Designing an antibody Fv against the UPF0235 protein AUK55_01525

Our target is the UPF0235 protein AUK55_01525 from Thermodesulfobacteriota, or possibly one domain of it: MSGWPCLRATEAGVLLELAIQPRAGGNGIVGLHDGVLKVRLTAPPVEGAANKACIQLLAKTFGVPKSRITLLKGAKARRKTVFLAQLARVDAERILDHLNLER

We start from this pair of heavy and light variable domains: VH: QVQLVQSGAEVVKPGASVKVSCKASGYTFILYRMHWVRQAPGQGLEWIGSILPYDGNTNYAQKFQGRATLTVDTSISTAYMELSRLRSDDTAVYYCTRTAKNEGEDEDVWGKGTTVTVSS VL: DIVMTQTPLSLSVTPGQPASISCKSSQSVLDSDGTYYLSWYLQKPGQSPQSLIYKASNRASGVPDRFSGSGSGTDFTLKISRVEAEDVGVYYCGQHLGAILTFGSGTKVEIK

Predicted complex (target, then binder):
Amino acid sequence: MSGWPCLRATEAGVLLELAIQPRAGGNGIVGLHDGVLKVRLTAPPVEGAANKACIQLLAKTFGVPKSRITLLKGAKARRKTVFLAQLARVDAERILDHLNLER
Amino acid sequence: QVQLVQSGAEVVKPGASVKVSCKASGYTFILYRMHWVRQAPGQGLEWIGSILPYDGNTNYAQKFQGRATLTVDTSISTAYMELSRLRSDDTAVYYCTRTAKNEGEDEDVWGKGTTVTVSS
Amino acid sequence: DIVMTQTPLSLSVTPGQPASISCKSSQSVLDSDGTYYLSWYLQKPGQSPQSLIYKASNRASGVPDRFSGSGSGTDFTLKISRVEAEDVGVYYCGQHLGAILTFGSGTKVEIK
């Protein structure tokens, strides 16, 4: 178990468990909360635009193109499971570590 | 629960091709490599090849290179194995099996097999 | 390819007695993640193979605790502490470290 329980390695990339904090003042990564990565979005989490904003934020954060990001679960929910293809767990961890997020 | 459901038995003539399907359910299909394995009557397990559904990456045993073709249709979570230029010694039960190289406690899962009989 | 050598090829066991099956790989099956991708399967007569042990030592769902897997590097062992009639069949070890799955030749276990 790593210090980032929101991540899980797979053969094809990494899974990320996250929770949307809606109606925030801006989009951003907040920190680790109850084993999931808390993400702030200005929009509600059940709208298509909110899902696009989430994917765009994750693409920027992890340095992967949006085409490598798949929303597997939670399209209409605050709790989401996202797949980041062709990204090693160790690289995802390094990225999160450098953000100095609360844990 | 994880399930792999294979197509029904086939009887084919020498020189023909056969295509066996394996429909997956109960897990995220694109994340796990699917292997194809056969077992001739009275024999052990023989690996044919594997495919990673996410990107279609395939690997084949040397014996089957050029005769076996592995594909997937991710929209219906189904893997396919096609074997061409069949001979009588291709008569076997053909299995799909899903393996996992991931964190967590994921056991290997086997289909029930598809009997392919090559008969003149 | 990683060659898997399985011994013995057959066992005839008195009910209630232990059994041990060896599986040796031609090279390490340890992944960079620290896991041995070494599995054991049981194929009962007339059935498809079923998972018995995964990642060298973890029992698959529903597998009794009389089955245990152990080993490291290239040397792996399946032990059955007390063989029962329902344990009859062919046992295979297999590895899937990379994109390739290779099997031992199998060990047929029979009751005396």

Residues are numbered sequentially along each chain. Every structure and effect here is computed, and none has experimental confirmation.

The site has two sides. On the polar one, heavy Arg33 pairs with target Glu11, while heavy Glu103 pairs with target Arg89 and hydrogen-bonds to the backbone of target Ala9. On the hydrophobic one, heavy Thr28, Ile30, Leu31 and Tyr54 cover a patch around target Leu15, Leu72 and Phe83. This design is our first lead.

Round 1. Benchmarked against the current lead, heavy N57K/light V29L ranks higher for predicted binding. Neither position holds a steady contact, before or after. Elsewhere, heavy Lys101 comes to rest against target Glu11, and heavy Asp106 gains a salt bridge to target Arg8, so the benefit may be indirect. We carry both replacements forward.

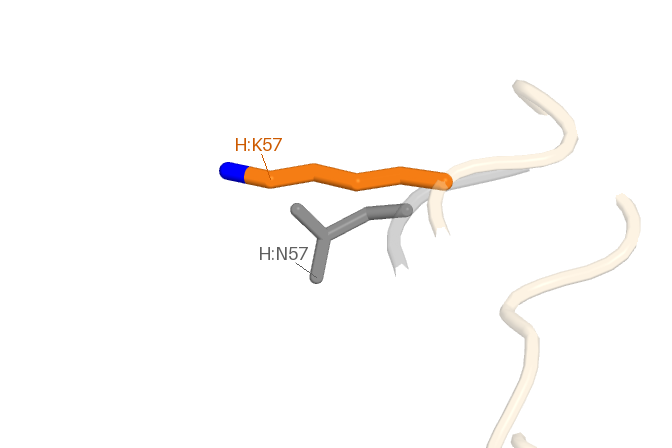
Heavy N57K, with no target residue near enough to draw; close-ups show old side chains in gray, new ones in orange and target residues in blue. Dashes in these pictures mark polar contacts in a single prediction; the discussion ignores those that don't recur across predictions.

Round 2. After heavy Y54R/N102G, predicted affinity is sharply reduced. Heavy Tyr54 lies against target Phe83 and Ala85, and heavy Asn102 touches target Thr10 and hydrogen-bonds to the Glu11 backbone. The variant has no reliable placement. Charge beside a hydrophobic patch could be responsible, as could the missing asparagine side chain. We keep the lead.

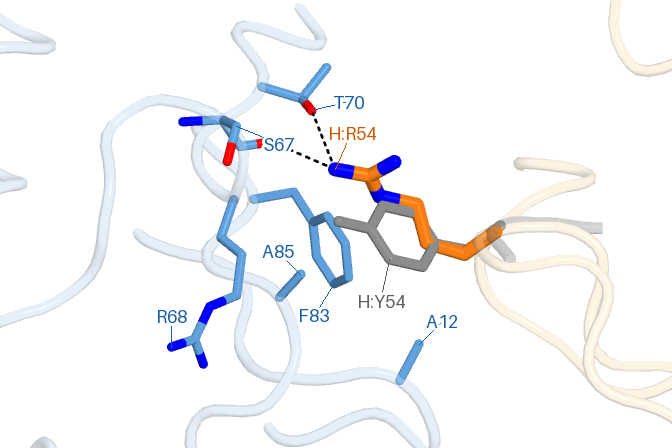
Heavy Y54R near target Ala12, Arg68, Phe83 and Ala85.

Round 3. Heavy Y54F/K101V renders the modelled binder far less sticky, and its position on the target becomes uncertain. Phenylalanine keeps the ring that meets target Phe83 and Ala85, while valine removes a positive charge beside target Glu11. The latter looks more disruptive, but the pair cannot be separated. Both are dropped.

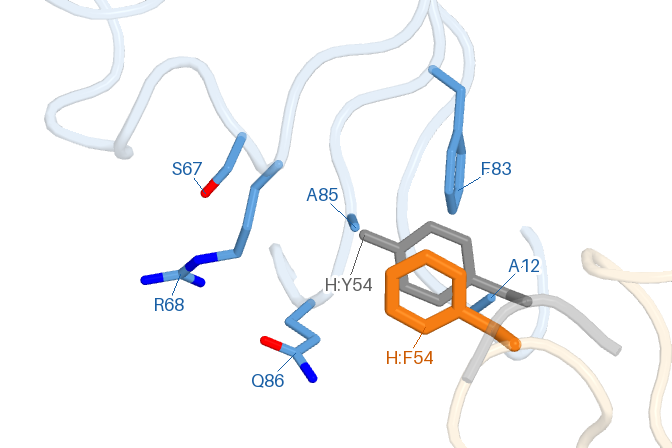
Heavy Y54F near target Ala12, Arg68, Phe83 and Ala85.

Round 4. With heavy L52M/E103F, computed binding is far down on the current lead, and no dependable complex emerges. In the lead, heavy Leu52 touches target Ala12, and heavy Glu103 engages target Arg8, Ala9 and Arg89. Phenylalanine cannot form the Arg89 salt bridge, a plausible cause, though methionine may contribute. The lead stands.

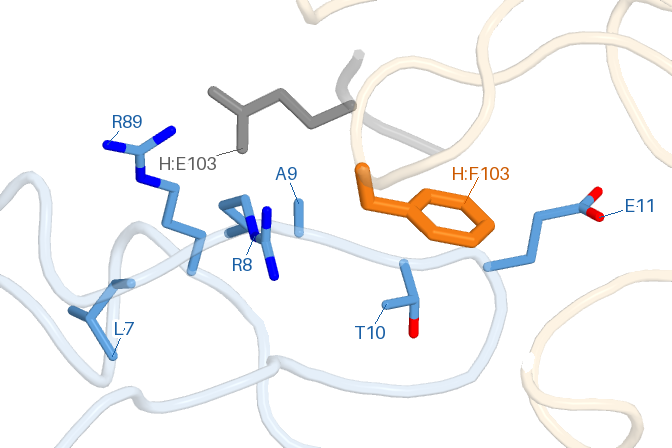
Heavy E103F near target Arg8, Ala9 and Arg89.

Round 5. The binder with heavy P53A/Y54S is a stronger predicted hit than the current lead. Position 53 makes no steady contact either way, and serine keeps target Phe83 while giving up Ala85. Heavy Ile30 now reaches target Thr70, and heavy Lys101 forms a salt bridge with target Glu11, although heavy Asp106 loses its bridge to target Arg8. Perhaps a smaller, more flexible CDR-H2 lets neighboring loops settle. This becomes the lead.

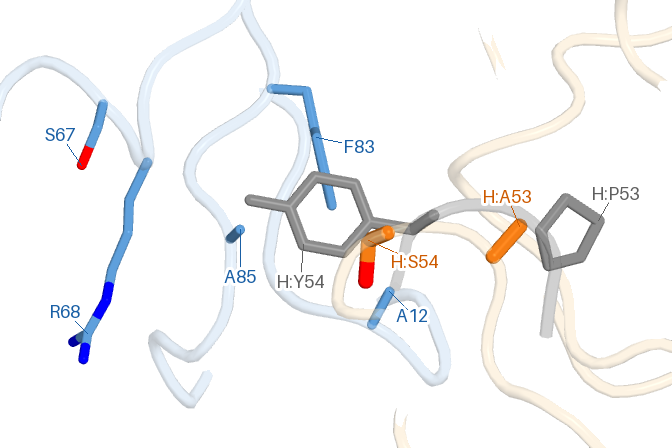
Heavy P53A/Y54S near target Ala12, Phe83 and Ala85.

Round 6. After heavy L31N/L52Y, modelled binding moves steeply downward, with no trustworthy arrangement to inspect. In the lead, heavy Leu31 nestles among target Thr10, Leu15, Leu72 and Phe83, mostly greasy surroundings that should suit asparagine poorly. Tyrosine at heavy 52 may also crowd target Ala12. We keep both leucines.

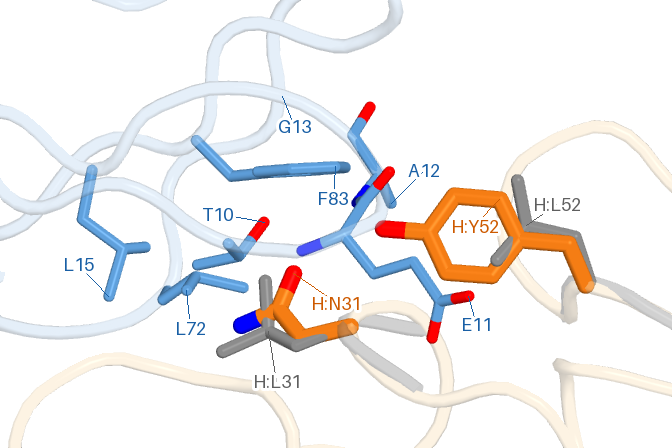
Heavy L31N/L52Y laid onto the earlier design's pose, near target Ala12, Leu15, Leu72 and Phe83.

Round 7. Heavy A100S/light T35I ranks above the current lead for predicted binding. Neither position steadily touches the target in either design. Heavy Asp106 regains its salt bridge to target Arg8, while heavy Lys101 loses its bridge to target Glu11. That trade does not explain the gain by itself. We carry both replacements forward.

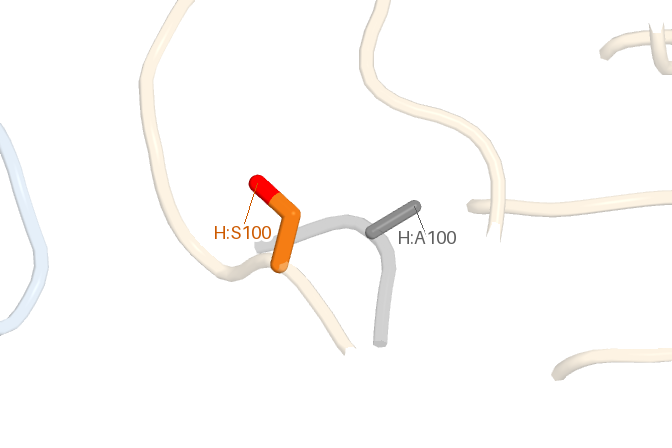
Heavy A100S, with no target residue near enough to draw.

Round 8. Following heavy A53P/light H96N, expected affinity is reduced. Again, neither position makes steady contact. Yet heavy Ile30 lets go of target Thr70, heavy Leu31 of target Leu72, and heavy Leu52 of target Glu11. Restoring proline may constrain CDR-H2 unhelpfully, though the light replacement could share the blame. The lead stays.

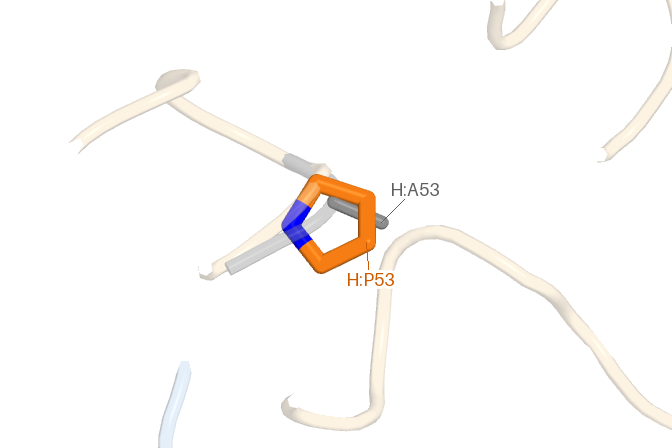
Heavy A53P, with no target residue near enough to draw.

Round 9. Heavy R33I/E103R makes the binder far less sticky in the prediction. Heavy Ile33 still touches target Glu11 but cannot form the salt bridge. Heavy Arg103 abandons target Ala9 and Arg89 and puts positive charge near target Arg8, which also loses its bridge to heavy Asp106. The lost charge complementarity probably matters, and we discard both.

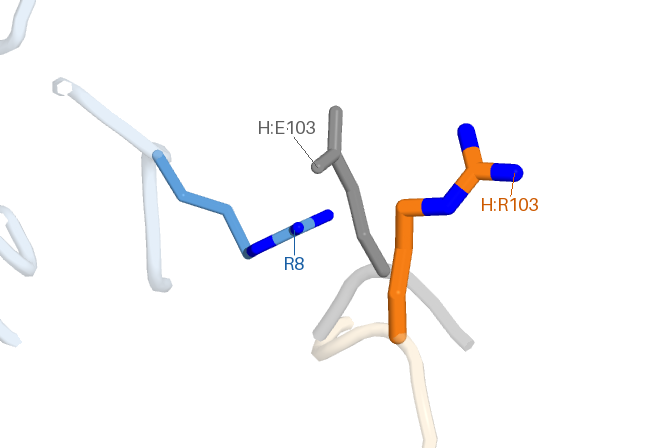
Heavy E103R near target Arg8, with the old binder laid onto the new pose.

Round 10. With heavy S54V/N102W, predicted binding is well below the current lead, and the variant cannot be placed with confidence. Valine adds a branch beside target Phe83. Tryptophan puts a large ring where heavy Asn102 meets target Thr10 and the Glu11 backbone. Crowding at either spot is plausible, and neither replacement is kept.

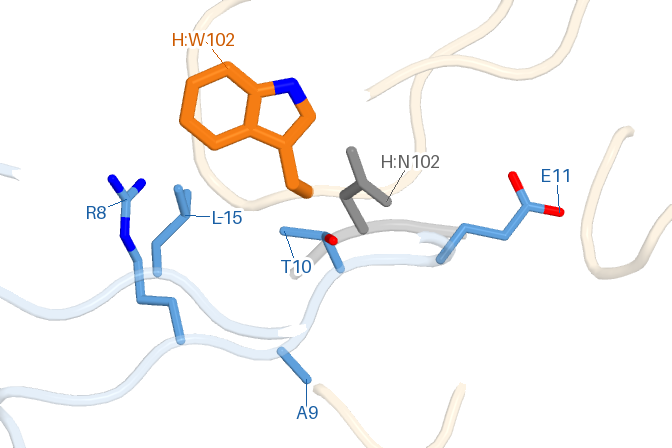
Heavy N102W near target Ala9, Thr10, Glu11 and Leu15.

Round 11. The binder with heavy S54P/E103D is a much weaker predicted hit. Proline keeps target Phe83 and adds Ala12. Aspartate keeps the Ala9 hydrogen bonds and Arg89 salt bridge but loses target Arg8, as does heavy Asp106. The right charge may not be enough with a shorter reach, or proline may distort its loop. The lead holds.

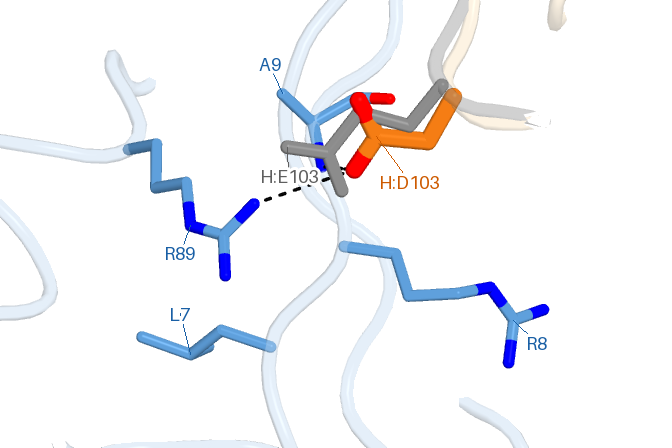
Heavy E103D near target Leu7, Arg8, Ala9 and Arg89.

Round 12. After heavy T28L/D106E, computed binding moves sharply downward. Heavy Glu106 preserves the salt bridge to target Arg8. Position 28, however, shifts from target Leu72 to Lys73, and heavy Ile30 loses target Thr70. This suggests a poorer fit along the hydrophobic edge, though the longer acid may also cost something. We drop both.

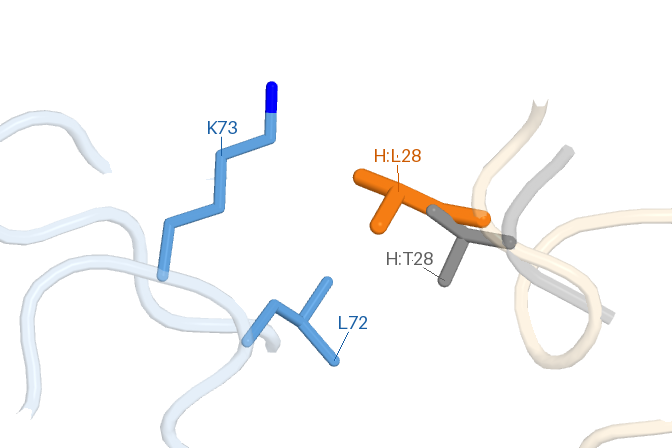
Heavy T28L near target Leu72 and Lys73.

Round 13. Against the current lead, heavy S54M/K101H ranks far lower for predicted binding, and no convincing complex forms. Methionine lengthens the side chain at target Phe83, while histidine offers target Glu11 less reach and usually no charge. As in round 3, lysine is removed alongside another change, so its importance remains an inference. Neither goes forward.

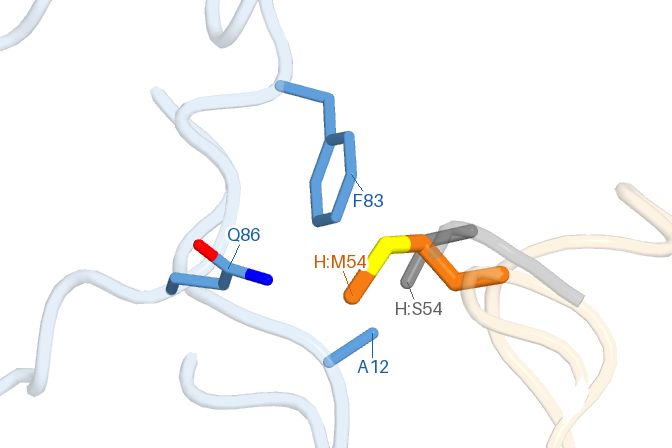
Heavy S54M near target Ala12, Phe83 and Gln86.

Round 14. After heavy T28W/E103K, modelled affinity is reduced. Tryptophan keeps target Leu72 and adds Thr81. Lysine holds none of glutamate's contacts, as we might expect among target arginines, and packing at target Thr70 and Glu11 also thins. The contacts do not explain why this costs less than the milder-looking pair in round 11. We keep the lead.

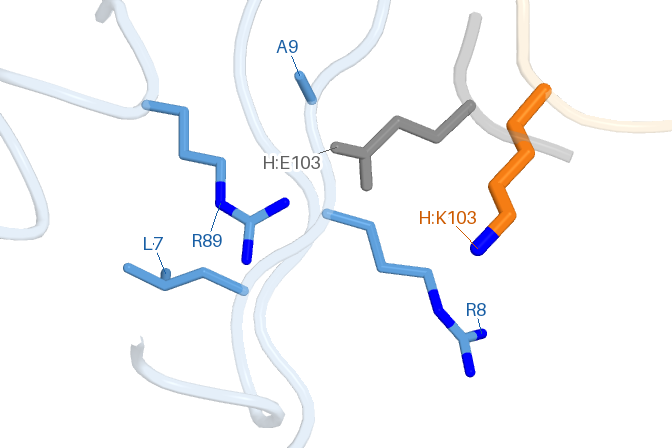
Heavy E103K near target Leu7, Arg8, Ala9 and Arg89.

Round 15. Heavy S54H/D106G leaves the binder less sticky by prediction. Histidine touches both target Phe83 and Ala85. Glycine gives up the salt bridge to target Arg8, but heavy Glu105 takes it over. Meanwhile heavy Ile30 loses target Thr70, and heavy Leu52 loses target Glu11, so the ring may gain contact at its neighbors' expense. Both are set aside.

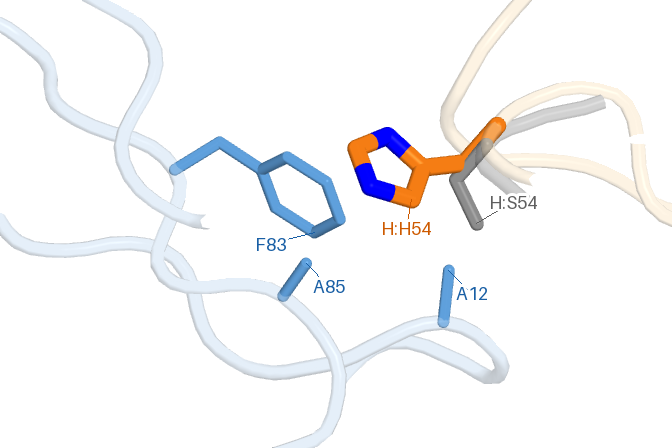
Heavy S54H near target Ala12, Phe83 and Ala85.

Round 16. With heavy T28V/G104P, predicted binding is far down. Valine keeps threonine's contact with target Leu72. Proline only grazes target Arg8, where glycine had no steady contact, but neighboring heavy Glu103 loses its packing and backbone hydrogen bond there. Heavy Leu52 also leaves target Glu11. A stiffened CDR-H3 is a likely explanation, and the lead is unchanged.

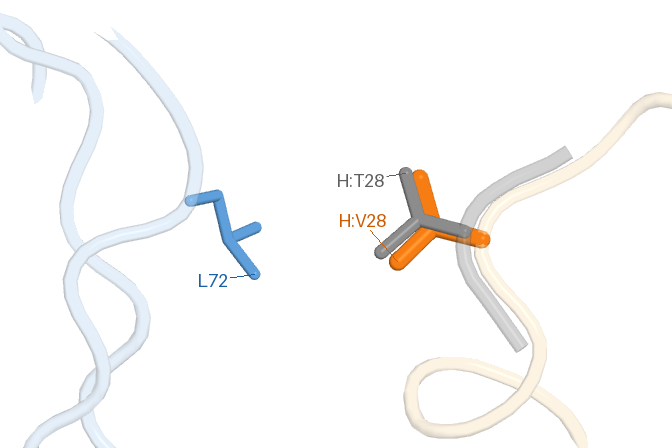
Heavy T28V near target Leu72.

The best design is therefore the lead from round 7, with heavy P53A/Y54S/N57K/A100S and light V29L/T35I. It has a confidently modelled interface and is predicted to bind far better than the start.

Here is its sequence: VH: QVQLVQSGAEVVKPGASVKVSCKASGYTFILYRMHWVRQAPGQGLEWIGSILASDGKTNYAQKFQGRATLTVDTSISTAYMELSRLRSDDTAVYYCTRTSKNEGEDEDVWGKGTTVTVSS VL: DIVMTQTPLSLSVTPGQPASISCKSSQSLLDSDGIYYLSWYLQKPGQSPQSLIYKASNRASGVPDRFSGSGSGTDFTLKISRVEAEDVGVYYCGQHLGAILTFGSGTKVEIK

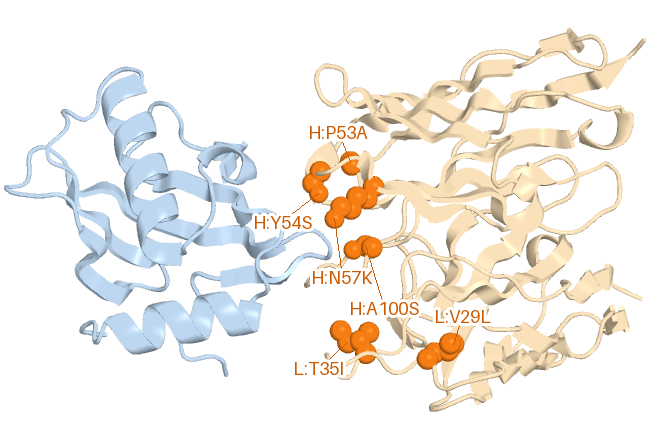
The final complex, with the target in pale blue, the binder in pale orange and side chains that differ from the start as orange spheres.

So what does this target want? Replacements always came in pairs, so individual preferences are inferred. On the polar side, the predictions favor complementary charge: heavy Glu103 bonded along target Arg8 and Ala9 and paired with Arg89, heavy Asp106 facing target Arg8, and heavy Arg33 and Lys101 beside target Glu11. They also favor a compact hydrogen-bonding residue, heavy Asn102, at the Glu11 backbone.

On the hydrophobic side, they favor aliphatic heavy Ile30 and Leu31 over target Leu15, Thr70, Leu72 and Phe83, with heavy Leu52 at target Glu11 and Ala12. Small side chains suit the edges: heavy Thr28, and heavy Ser54 beside Ala53. Five of the six retained replacements make no steady target contact, so positions behind the interface deserve attention too.

The predictions argue against positive, aromatic or shortened side chains at heavy 103, a polar residue at heavy 31, greater bulk at heavy 28, 52, 54 or 102, and proline at heavy 53, 54 or 104.